User: A small two-helix binder lies across one face of Fis, the transcriptional activator from Legionella. The covered surface is a greasy groove between helices, with lysines and a few acids around its rim and a short loop at one end. These are the sequences.
Target: MEIIETNKAGTLSAAVTTLINTHIEAMGKNQVKNLYALVMEAIEPALFKEVLKFSHYNQSEAARCLGLSRGTLRTRLEAYFGEKYISKLKG
Starting binder: SKAEKFRIATANYNLVADLATLVYALQREDLLEKRAKAGGEERERVDEEIRELKEDFIEQMARLRARHERELEAIRAEN

Co-folded model of the target and the binder:
């Protein structure tokens, strides 16, 4: 039984650490690669969705907030959601 | 080897799937807390957000599974 921190930031940190260690165990240390991209693709859908809501689906505003080009934003939205949010874009 | 490629592909899929599930669990937890404090029309809006979150998560997981299956098929097809 492990000690779990009570705040969300601490709980997130502990959970991510556990999942990364499980991944390293499954791969072997010398086989781990592209970890940053794997982690980000799990998180980016939530990030993009919230930024789209904040920006009222204005693609220029959303891209600026994310630090991405509009083209990159559209490519990733298509990869993560298909046409669902692409059809709502403005600007 | 094909066996090693299968193991690597599956480990990568499991990591992404587990992280996505963690993000979903945290987002759902936040909405449930918001729902508990909300009344009337705000609670209805939060319920809509919870439904949308679940639908998007189901689709995200389906896309991850489909991609994983395609990766496994590609490995099987190697000469």
């Amino acid at each position: 039984m492990e000690i779990i921190e009570t705040n969300k930031a601490g709980t997130l940190s502990a959970a991510v650490t556990t999942l990364i260690n499980t991944h390293i165990e499954a791969m072997g240390k010398n086989q781990v690669k592209n970890l940053y991209a794997l982690v980000m693709e799990a998180i980016e859908p939530a990030l993009f969705k919230e930024v789209l809501k904040f920006s009222h689906y204005n693609q220029s505003e959303a891209a600026r907030c994310l630090g991405l080009s509009r083209g990159t934003l559209r490519t990733r939205l298509e990869a993560y959601f298909g046409e669902k949010y692409i059809s709502k874009l403005k600007g | 080897s094909k066996a090693e490629k299968f193991r690597i592909a599956t480990a990568n899929y499991n990591l992404v799937a587990d992280l996505a599930t963690l993000v979903y669990a945290l987002q759902r937890e936040d909405l449930l807390e918001k729902r508990a404090k909300a009344g009337g029309e705000e609670r209805e809006r939060v319920d809509e957000e919870i439904r949308e979150l679940k639908e998007d998560f189901i689709e995200q997981m389906a896309r991850l599974r489909a991609r994983h299956e395609r990766e496994l098929e590609a490995i099987r097809a190697e000469n």
What holds the two together at the outset?

Reply: Mostly helix 1 of the binder. Its L15 sits against the target's L19, I20, H23 and L38, V16 against L38, E41 and A42, and L22 and L26 reach L12. At the loop end, binder R7 hydrogen-bonds to the backbone of the target's A26 and M27, and I8 covers M27. Helix 2 adds charge: binder D56 pairs with the target's K49 and K84, and R67 with E41. All of this is computed: a structure prediction model supplies both the structures and the outcomes, and nothing here has been measured.

User: The first step is V16→N/D30→E. V16 faces the groove, while D30 forms a salt bridge with the target's K8. What happens?

Reply: Predicted affinity is lower, so the starting design remains the running best. N16 hydrogen-bonds to the target's E41 but loses V16's contacts with L38 and A42. E30 keeps the salt bridge to K8. A likely reason is that a polar side chain suits this greasy spot poorly.

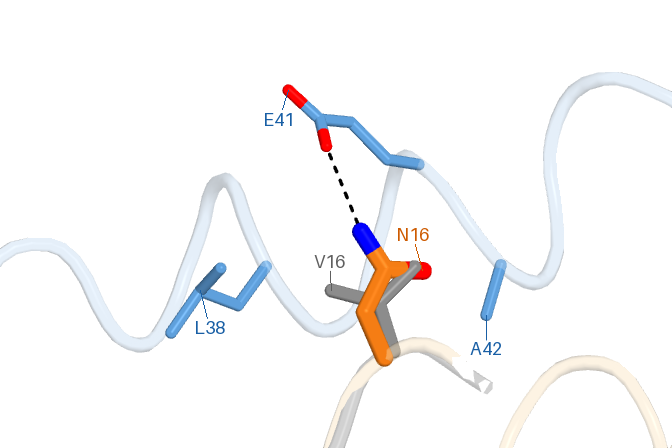
Close-up of V16→N, with the old side chain gray, the new one orange and the target's L38, E41 and A42 blue. These views use one predicted model apiece and draw its polar contacts as dashes; a bond that most other predictions lack is treated as absent in the text.

User: Next, from the same design, comes L15→R/Q27→F/R63→K. L15 is in the middle of the groove; Q27 and R63 have only light contact with the target. How does that fare?

Reply: Predicted binding is far weaker, and none of the three is kept. The model no longer places the binder reliably, so there are no new contacts to read. The swaps came together, but a charged arginine among the target's L19, I20 and L38 is a plausible culprit.

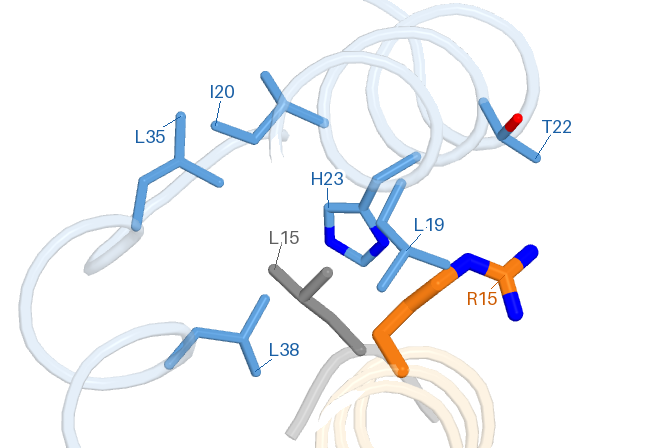
Close-up of L15→R, with the target's L19, I20, T22, H23, L35 and L38.

User: What about I8→M/R63→F? I8 covers the target's M27, and R63 lies loosely near A79 to G82.

Reply: Predicted binding is essentially unchanged, and the running best stays put. M8 still covers the target's M27 and also reaches Q31, while F63 has only a light touch on A79. One greasy side chain replaces another at position 8, which may be why little shifts there.

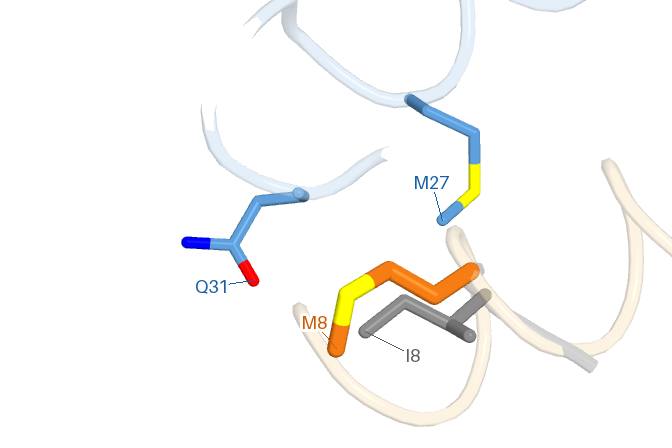
Close-up of I8→M, with the target's M27 and Q31.

User: Now L15→F/Q60→F. L15 is back in question, and Q60 on helix 2 rests on the target's P45.

Reply: The modelled interaction gets stronger, and both swaps are carried forward. F15 keeps all of L15's contacts and adds the target's L35 and V39. F60 keeps P45 and adds Y80. Larger aromatic side chains probably cover more of this greasy surface. Elsewhere, binder A20 now meets A42, and E52 pairs with K84. The step doesn't separate the two swaps.

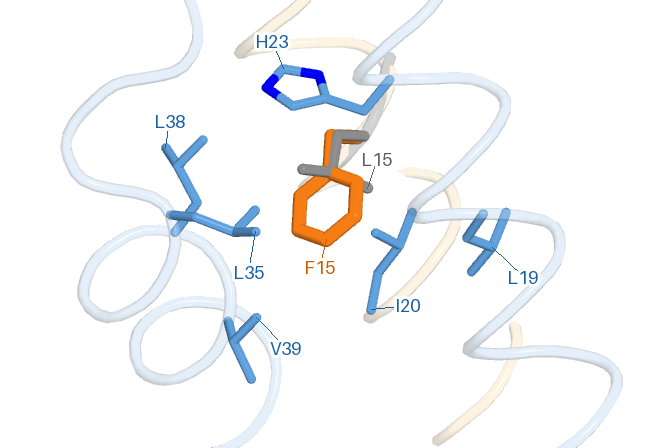
Close-up of L15→F, with the target's L19, I20, H23, L35, L38 and V39.

User: On that new running best, the step is V23→A/E29→D/R63→K. R63's side chain now hydrogen-bonds to the backbone of the target's E78 and A79 and lies against F81. V23 and E29 make only light contact. What is the result?

Reply: The predicted effect is strongly negative, and the three are dropped. K63 loses those hydrogen bonds, and A23 and D29 lose what contact there was. Binder N12, A20 and L22 also give up contacts in the groove. Lysine keeps arginine's charge but evidently not its grip here; how much of the drop belongs to it can't be told.

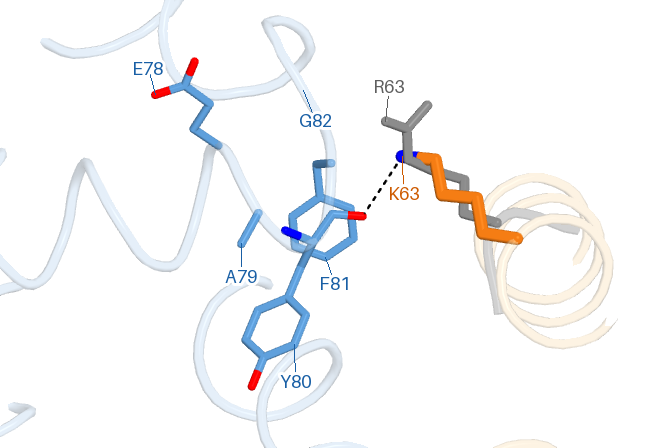
Close-up of R63→K, with the target's E78, A79, Y80, F81 and G82.

User: Then E33→Y/R63→V. E33 forms a salt bridge with the target's K8, and R63 is as before.

Reply: Predicted affinity drops, and the running best holds. Y33 has no lasting contact with the target, so the K8 salt bridge is gone. V63 can't form arginine's hydrogen bonds and only grazes A79 and Y80. Either loss could matter, since both swaps give up polar contacts.

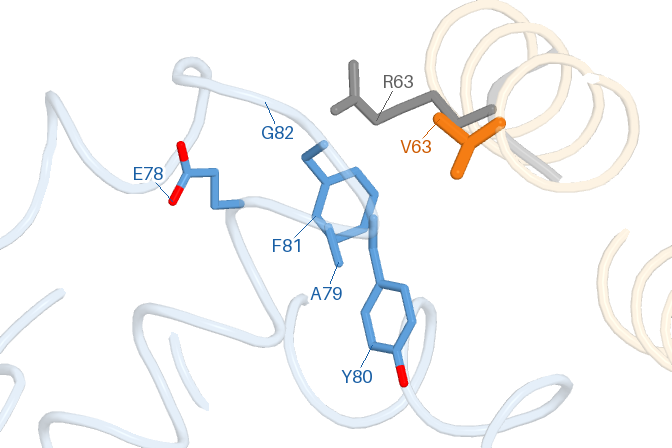
Close-up of R63→V, with the target's E78, A79, Y80, F81 and G82.

User: The next step is D18→N/E48→A/E59→I. D18 touches the target's L19, E59 lies against F81, and E48 contacts nothing on the target.

Reply: Predicted binding is improved, and all three swaps join the running best. N18 and I59 keep the same partners, even though binder E52 loses its contacts with the target's K84 and K88. Greasy isoleucine may suit the ring of F81 better than charged glutamate does, but the contacts don't show which swap brings the gain.

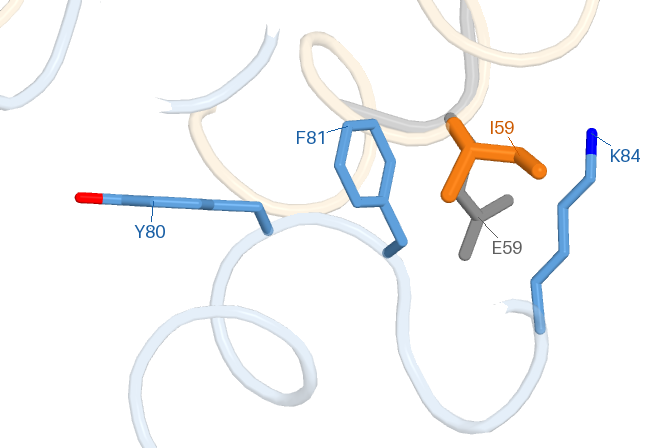
Close-up of E59→I, with the target's Y80, F81 and K84.

User: From there, V16→L/Q27→T/E33→Y. This puts a larger greasy residue at 16, and E33 again gives up its place beside K8.

Reply: Predicted binding is much weaker, and nothing is kept. L16 still meets the target's E41 and A42 but not L38, the same contact that N16 lost. Leucine's extra bulk may fit badly here. Y33 loses the salt bridge to K8, T27 has no steady contact, and binder A20 comes away from A42, so the blame is shared.

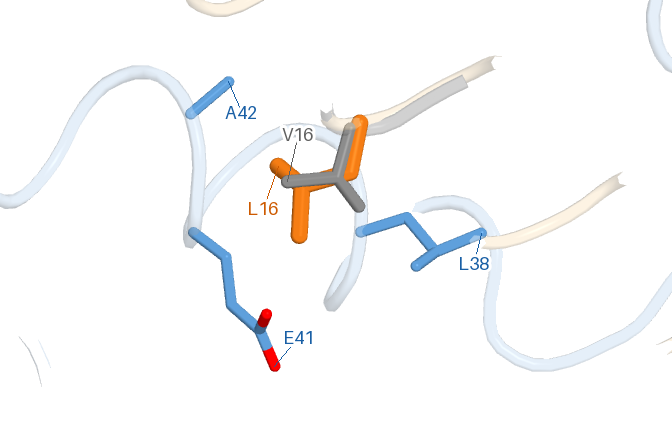
Close-up of V16→L, with the target's L38, E41 and A42.

User: What does I8→V/F15→L/F60→Q do? It returns 15 and 60 to their starting residues and trims I8.

Reply: The modelled interaction gets weaker, so both phenylalanines stay. L15 no longer reaches the target's L35 and V39, and Q60 no longer reaches Y80. V8 still covers M27, though binder N12 loses a hydrogen bond to H23. The result agrees with the earlier gain from the aromatic pair, without saying which ring matters more.

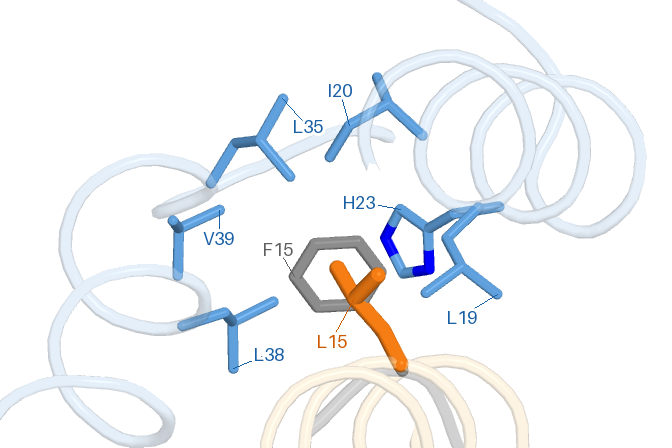
Close-up of F15→L, with the target's L19, I20, H23, L35, L38 and V39.

User: Now A20→L/L26→E/D56→S. A20 sits by the target's A42 and L26 by L12. D56 forms salt bridges with K49 and K84 and a hydrogen bond to Y85.

Reply: Predicted affinity is far lower, and the running best is untouched. The model gives no dependable placement, so individual losses can't be read. Serine has no charge to offer the lysines, and glutamate is a poor match for L12; either could contribute.

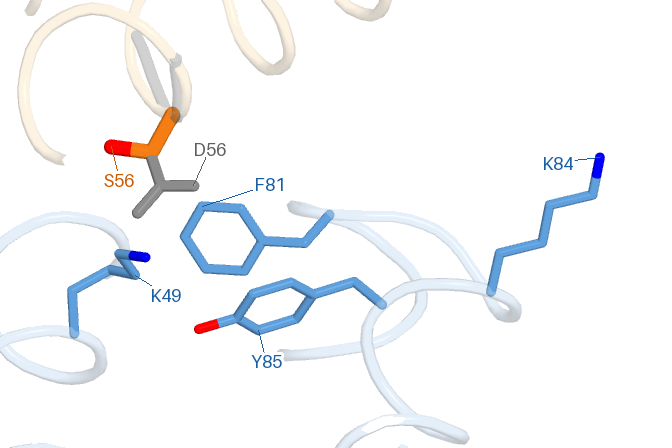
Close-up of D56→S, with the target's K49, F81, K84 and Y85.

User: And I8→V/E69→L? Position 69 has no steady contact with the target.

Reply: Predicted binding is unchanged, and the swaps are not carried on. V8 keeps I8's contact with the target's M27, and L69 still meets nothing. Binder N12 again loses its hydrogen bond to H23, at no visible cost. Valine is slightly smaller than isoleucine but just as greasy.

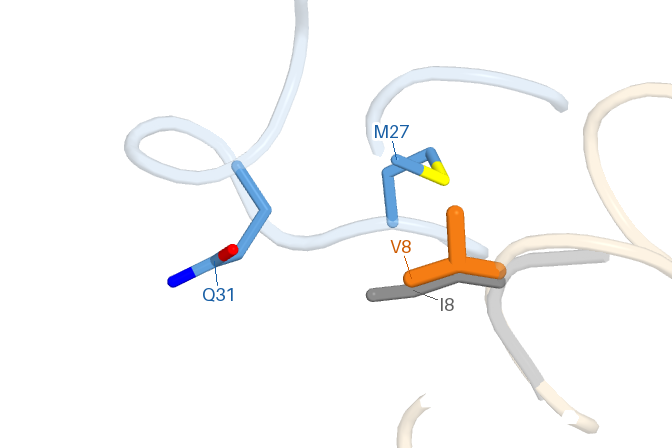
Close-up of I8→V, with the target's M27 and Q31.

User: Then R7→Q/I58→E. R7's side chain hydrogen-bonds to the backbone of the target's A26 and M27; I58 has no steady contact.

Reply: The prediction barely moves, so the running best stays. Q7 keeps the hydrogen bond to A26's backbone and swaps the one at M27 for a bond to N30. Nearby, binder I8 gains contact with N30 and A11 with A26. Glutamine is uncharged but can still hydrogen-bond, which may be enough here.

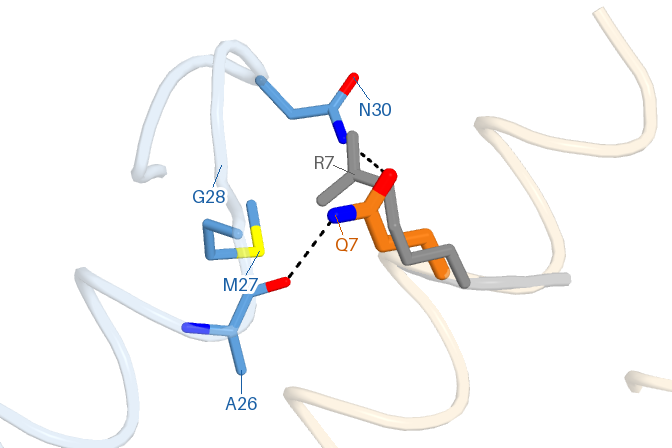
Close-up of R7→Q, with the target's A26, M27, G28 and N30.

User: Next is A20→T/L22→M/R67→I. L22 lies on the target's L12 and A15, and R67 pairs with E41.

Reply: Predicted binding is sharply reduced, and all three are dropped. T20 has only slight contact with the target's A42, M22 trades L12 for L19, and I67 loses the salt bridge to E41. Isoleucine has no charge to answer that acid, but the three effects can't be separated.

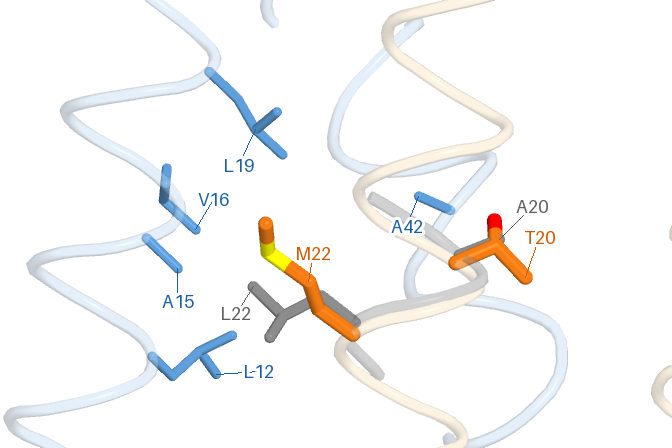
Close-up of L22→M and A20→T, with the target's L12, A15, V16, L19 and A42.

User: The following step is E4→D/R7→Q/V46→I. E4 only grazes the target's Q31, R7→Q is tried again, and V46 has no steady contact.

Reply: Predicted affinity is higher, and this design becomes the running best. D4 now sits against the target's N30, and Q7 again bonds to N30 and to A26's backbone. I46 still contacts nothing. Since R7→Q changed little beside I58→E, the gain may owe something to its new partners, but the contacts don't settle it.

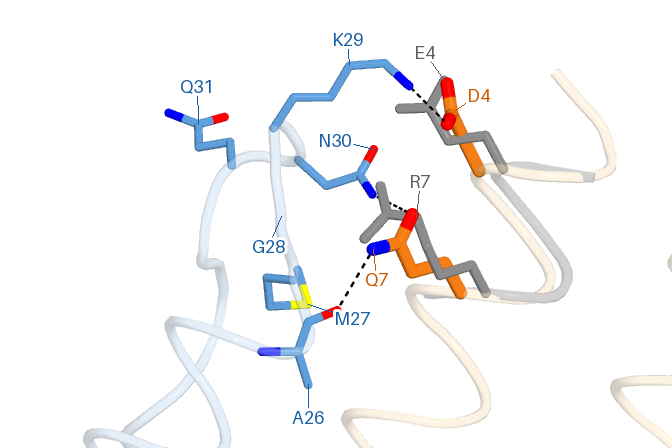
Close-up of R7→Q and E4→D, with the target's A26, M27, G28, K29, N30 and Q31.

User: From that design, I8→V/V23→L/L53→W. V23 and L53 are lightly placed near the target's I43 and K49. Does the extra bulk matter?

Reply: Predicted binding is about level, so the swaps are left out. L23 settles on the target's I43, and W53 meets A46, K49 and E50. Against that, binder D56 loses its contact with K84's side chain, and binder E49 ends up near the like-charged E50. The gains and losses may simply offset each other.

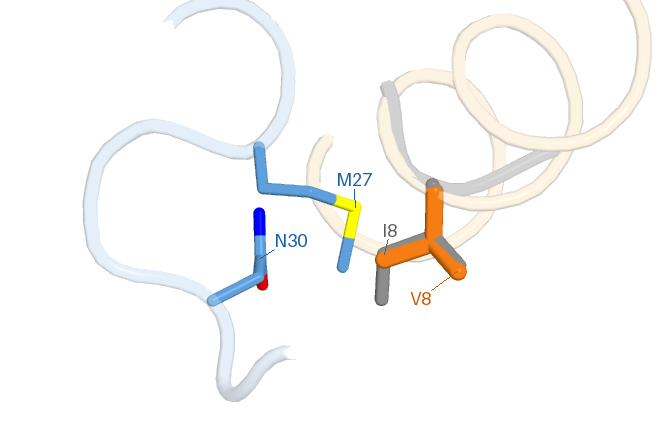
Close-up of I8→V, with the target's M27 and N30.

User: What of E29→A/E33→K, which removes two acids near the target's K8?

Reply: The predicted effect is neutral, and neither swap is carried forward. A29 and K33 have no steady contact, so the salt bridge from E33 to K8 disappears without a predicted penalty. That bridge may therefore add little, which makes it a weak explanation for the losses seen with E33→Y.

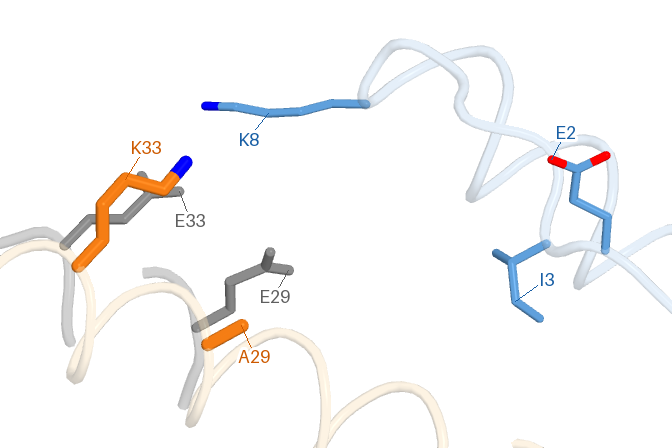
Close-up of E33→K and E29→A, with the target's E2, I3 and K8.

User: Now E29→K/E52→K/E55→V. In the running best, E52 pairs with the target's K88 and E55 with K84.

Reply: Predicted binding is far weaker, and the acids stay. K52 lies near the target's K49, V55 has no steady contact, and E33 loses its bridge to K8. The likeliest reason is charge: this edge of the target is rich in lysine, so a positive side chain is repelled where a negative one is drawn in.

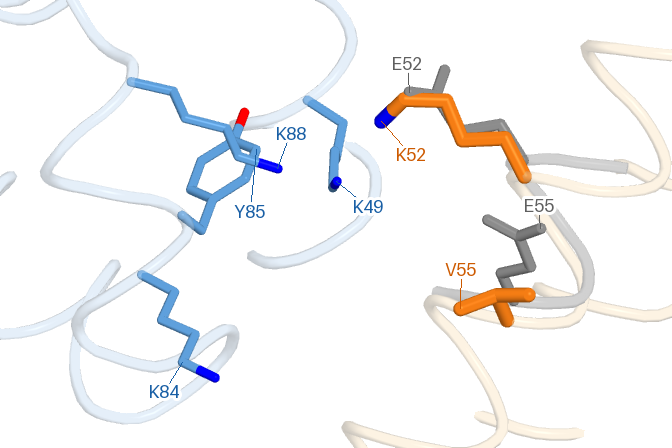
Close-up of E52→K and E55→V, with the target's K49, K84, Y85 and K88.

User: How about I59→V/R67→L? I59 lies on the target's F81, and R67 pairs with E41.

Reply: Predicted affinity falls, leaving the running best in place. V59 still meets F81, but L67 loses the salt bridge to E41. Binder R63 also loses contact with G82, while E52 gains a salt bridge to K84. The missing charge pair at E41 is the clearest loss, though V59 may share in it.

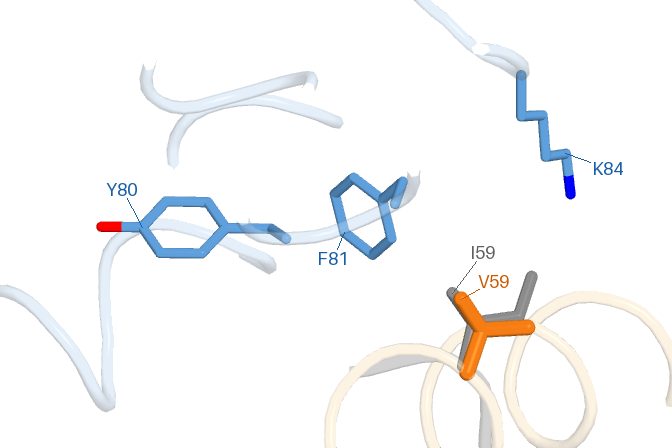
Close-up of I59→V, with the target's Y80, F81 and K84.

User: And A11→L/F15→L/R63→K? A11 makes a backbone hydrogen bond to the target's H23, F15 fills the groove, and R63 also has a salt bridge with E78.

Reply: Predicted binding is weaker, and none of these is adopted. L11 loses the bond to H23, L15 loses L35 and V39, and K63 keeps only A79. Binder D4 and Q7 lose their listed contacts at the loop as well. Less greasy cover from L15 may be part of it, but three swaps share the result.

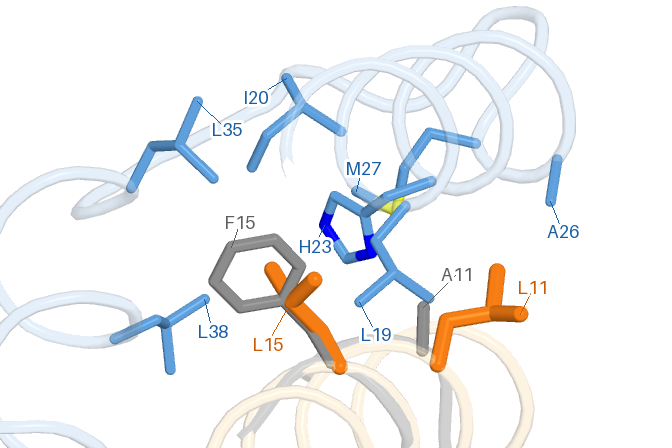
Close-up of F15→L and A11→L, with the target's L19, I20, H23, A26, M27, L35 and L38.

User: So which design stands at the end?

Reply: The one reached with E4→D/R7→Q/V46→I, which also carries L15→F/Q60→F and D18→N/E48→A/E59→I. Its predicted affinity is much higher than the starting design's.
Final binder: SKADKFQIATANYNFVANLATLVYALQREDLLEKRAKAGGEERERIDAEIRELKEDFIIFMARLRARHERELEAIRAEN

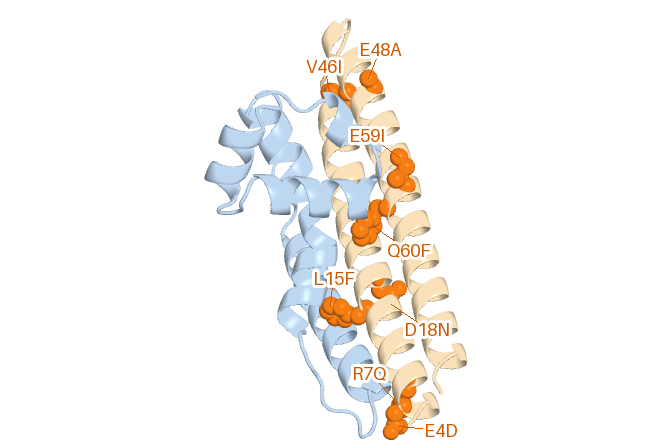
The whole final complex, with the target pale blue, the binder pale orange and the side chains that differ from the start shown as orange spheres.

User: What does this target want from a binder?

Reply: The predictions favor a greasy helix 1 in the groove. Position 15 does best as phenylalanine, reaching the target's L19, I20, H23, L35, L38 and V39; leucine looks weaker, and arginine came with a collapse. Position 16 favors valine, since both the polar and the bulkier swap came with losses. Small A20 and greasy L22 and L26 are best left alone, though they were only changed in company.

On helix 2, the predictions favor phenylalanine at 60, against the target's P45 and Y80, and isoleucine at 59, against F81. Acids at 52, 55 and 56 suit the lysines K49, K84 and K88, so avoid positive charge there. Arginine at 67 answers E41, and at 63 it bonds to the backbone of E78 and A79; swaps at either usually came with losses, but never alone.

The loop end is more forgiving. Position 8 accepts isoleucine, valine or methionine over M27, and position 7 accepts glutamine, which reaches N30 alongside aspartate at 4. The salt bridge to K8 seems optional. Above all, avoid charge in the groove, lost cover over its greasy floor, and lysines facing lysines.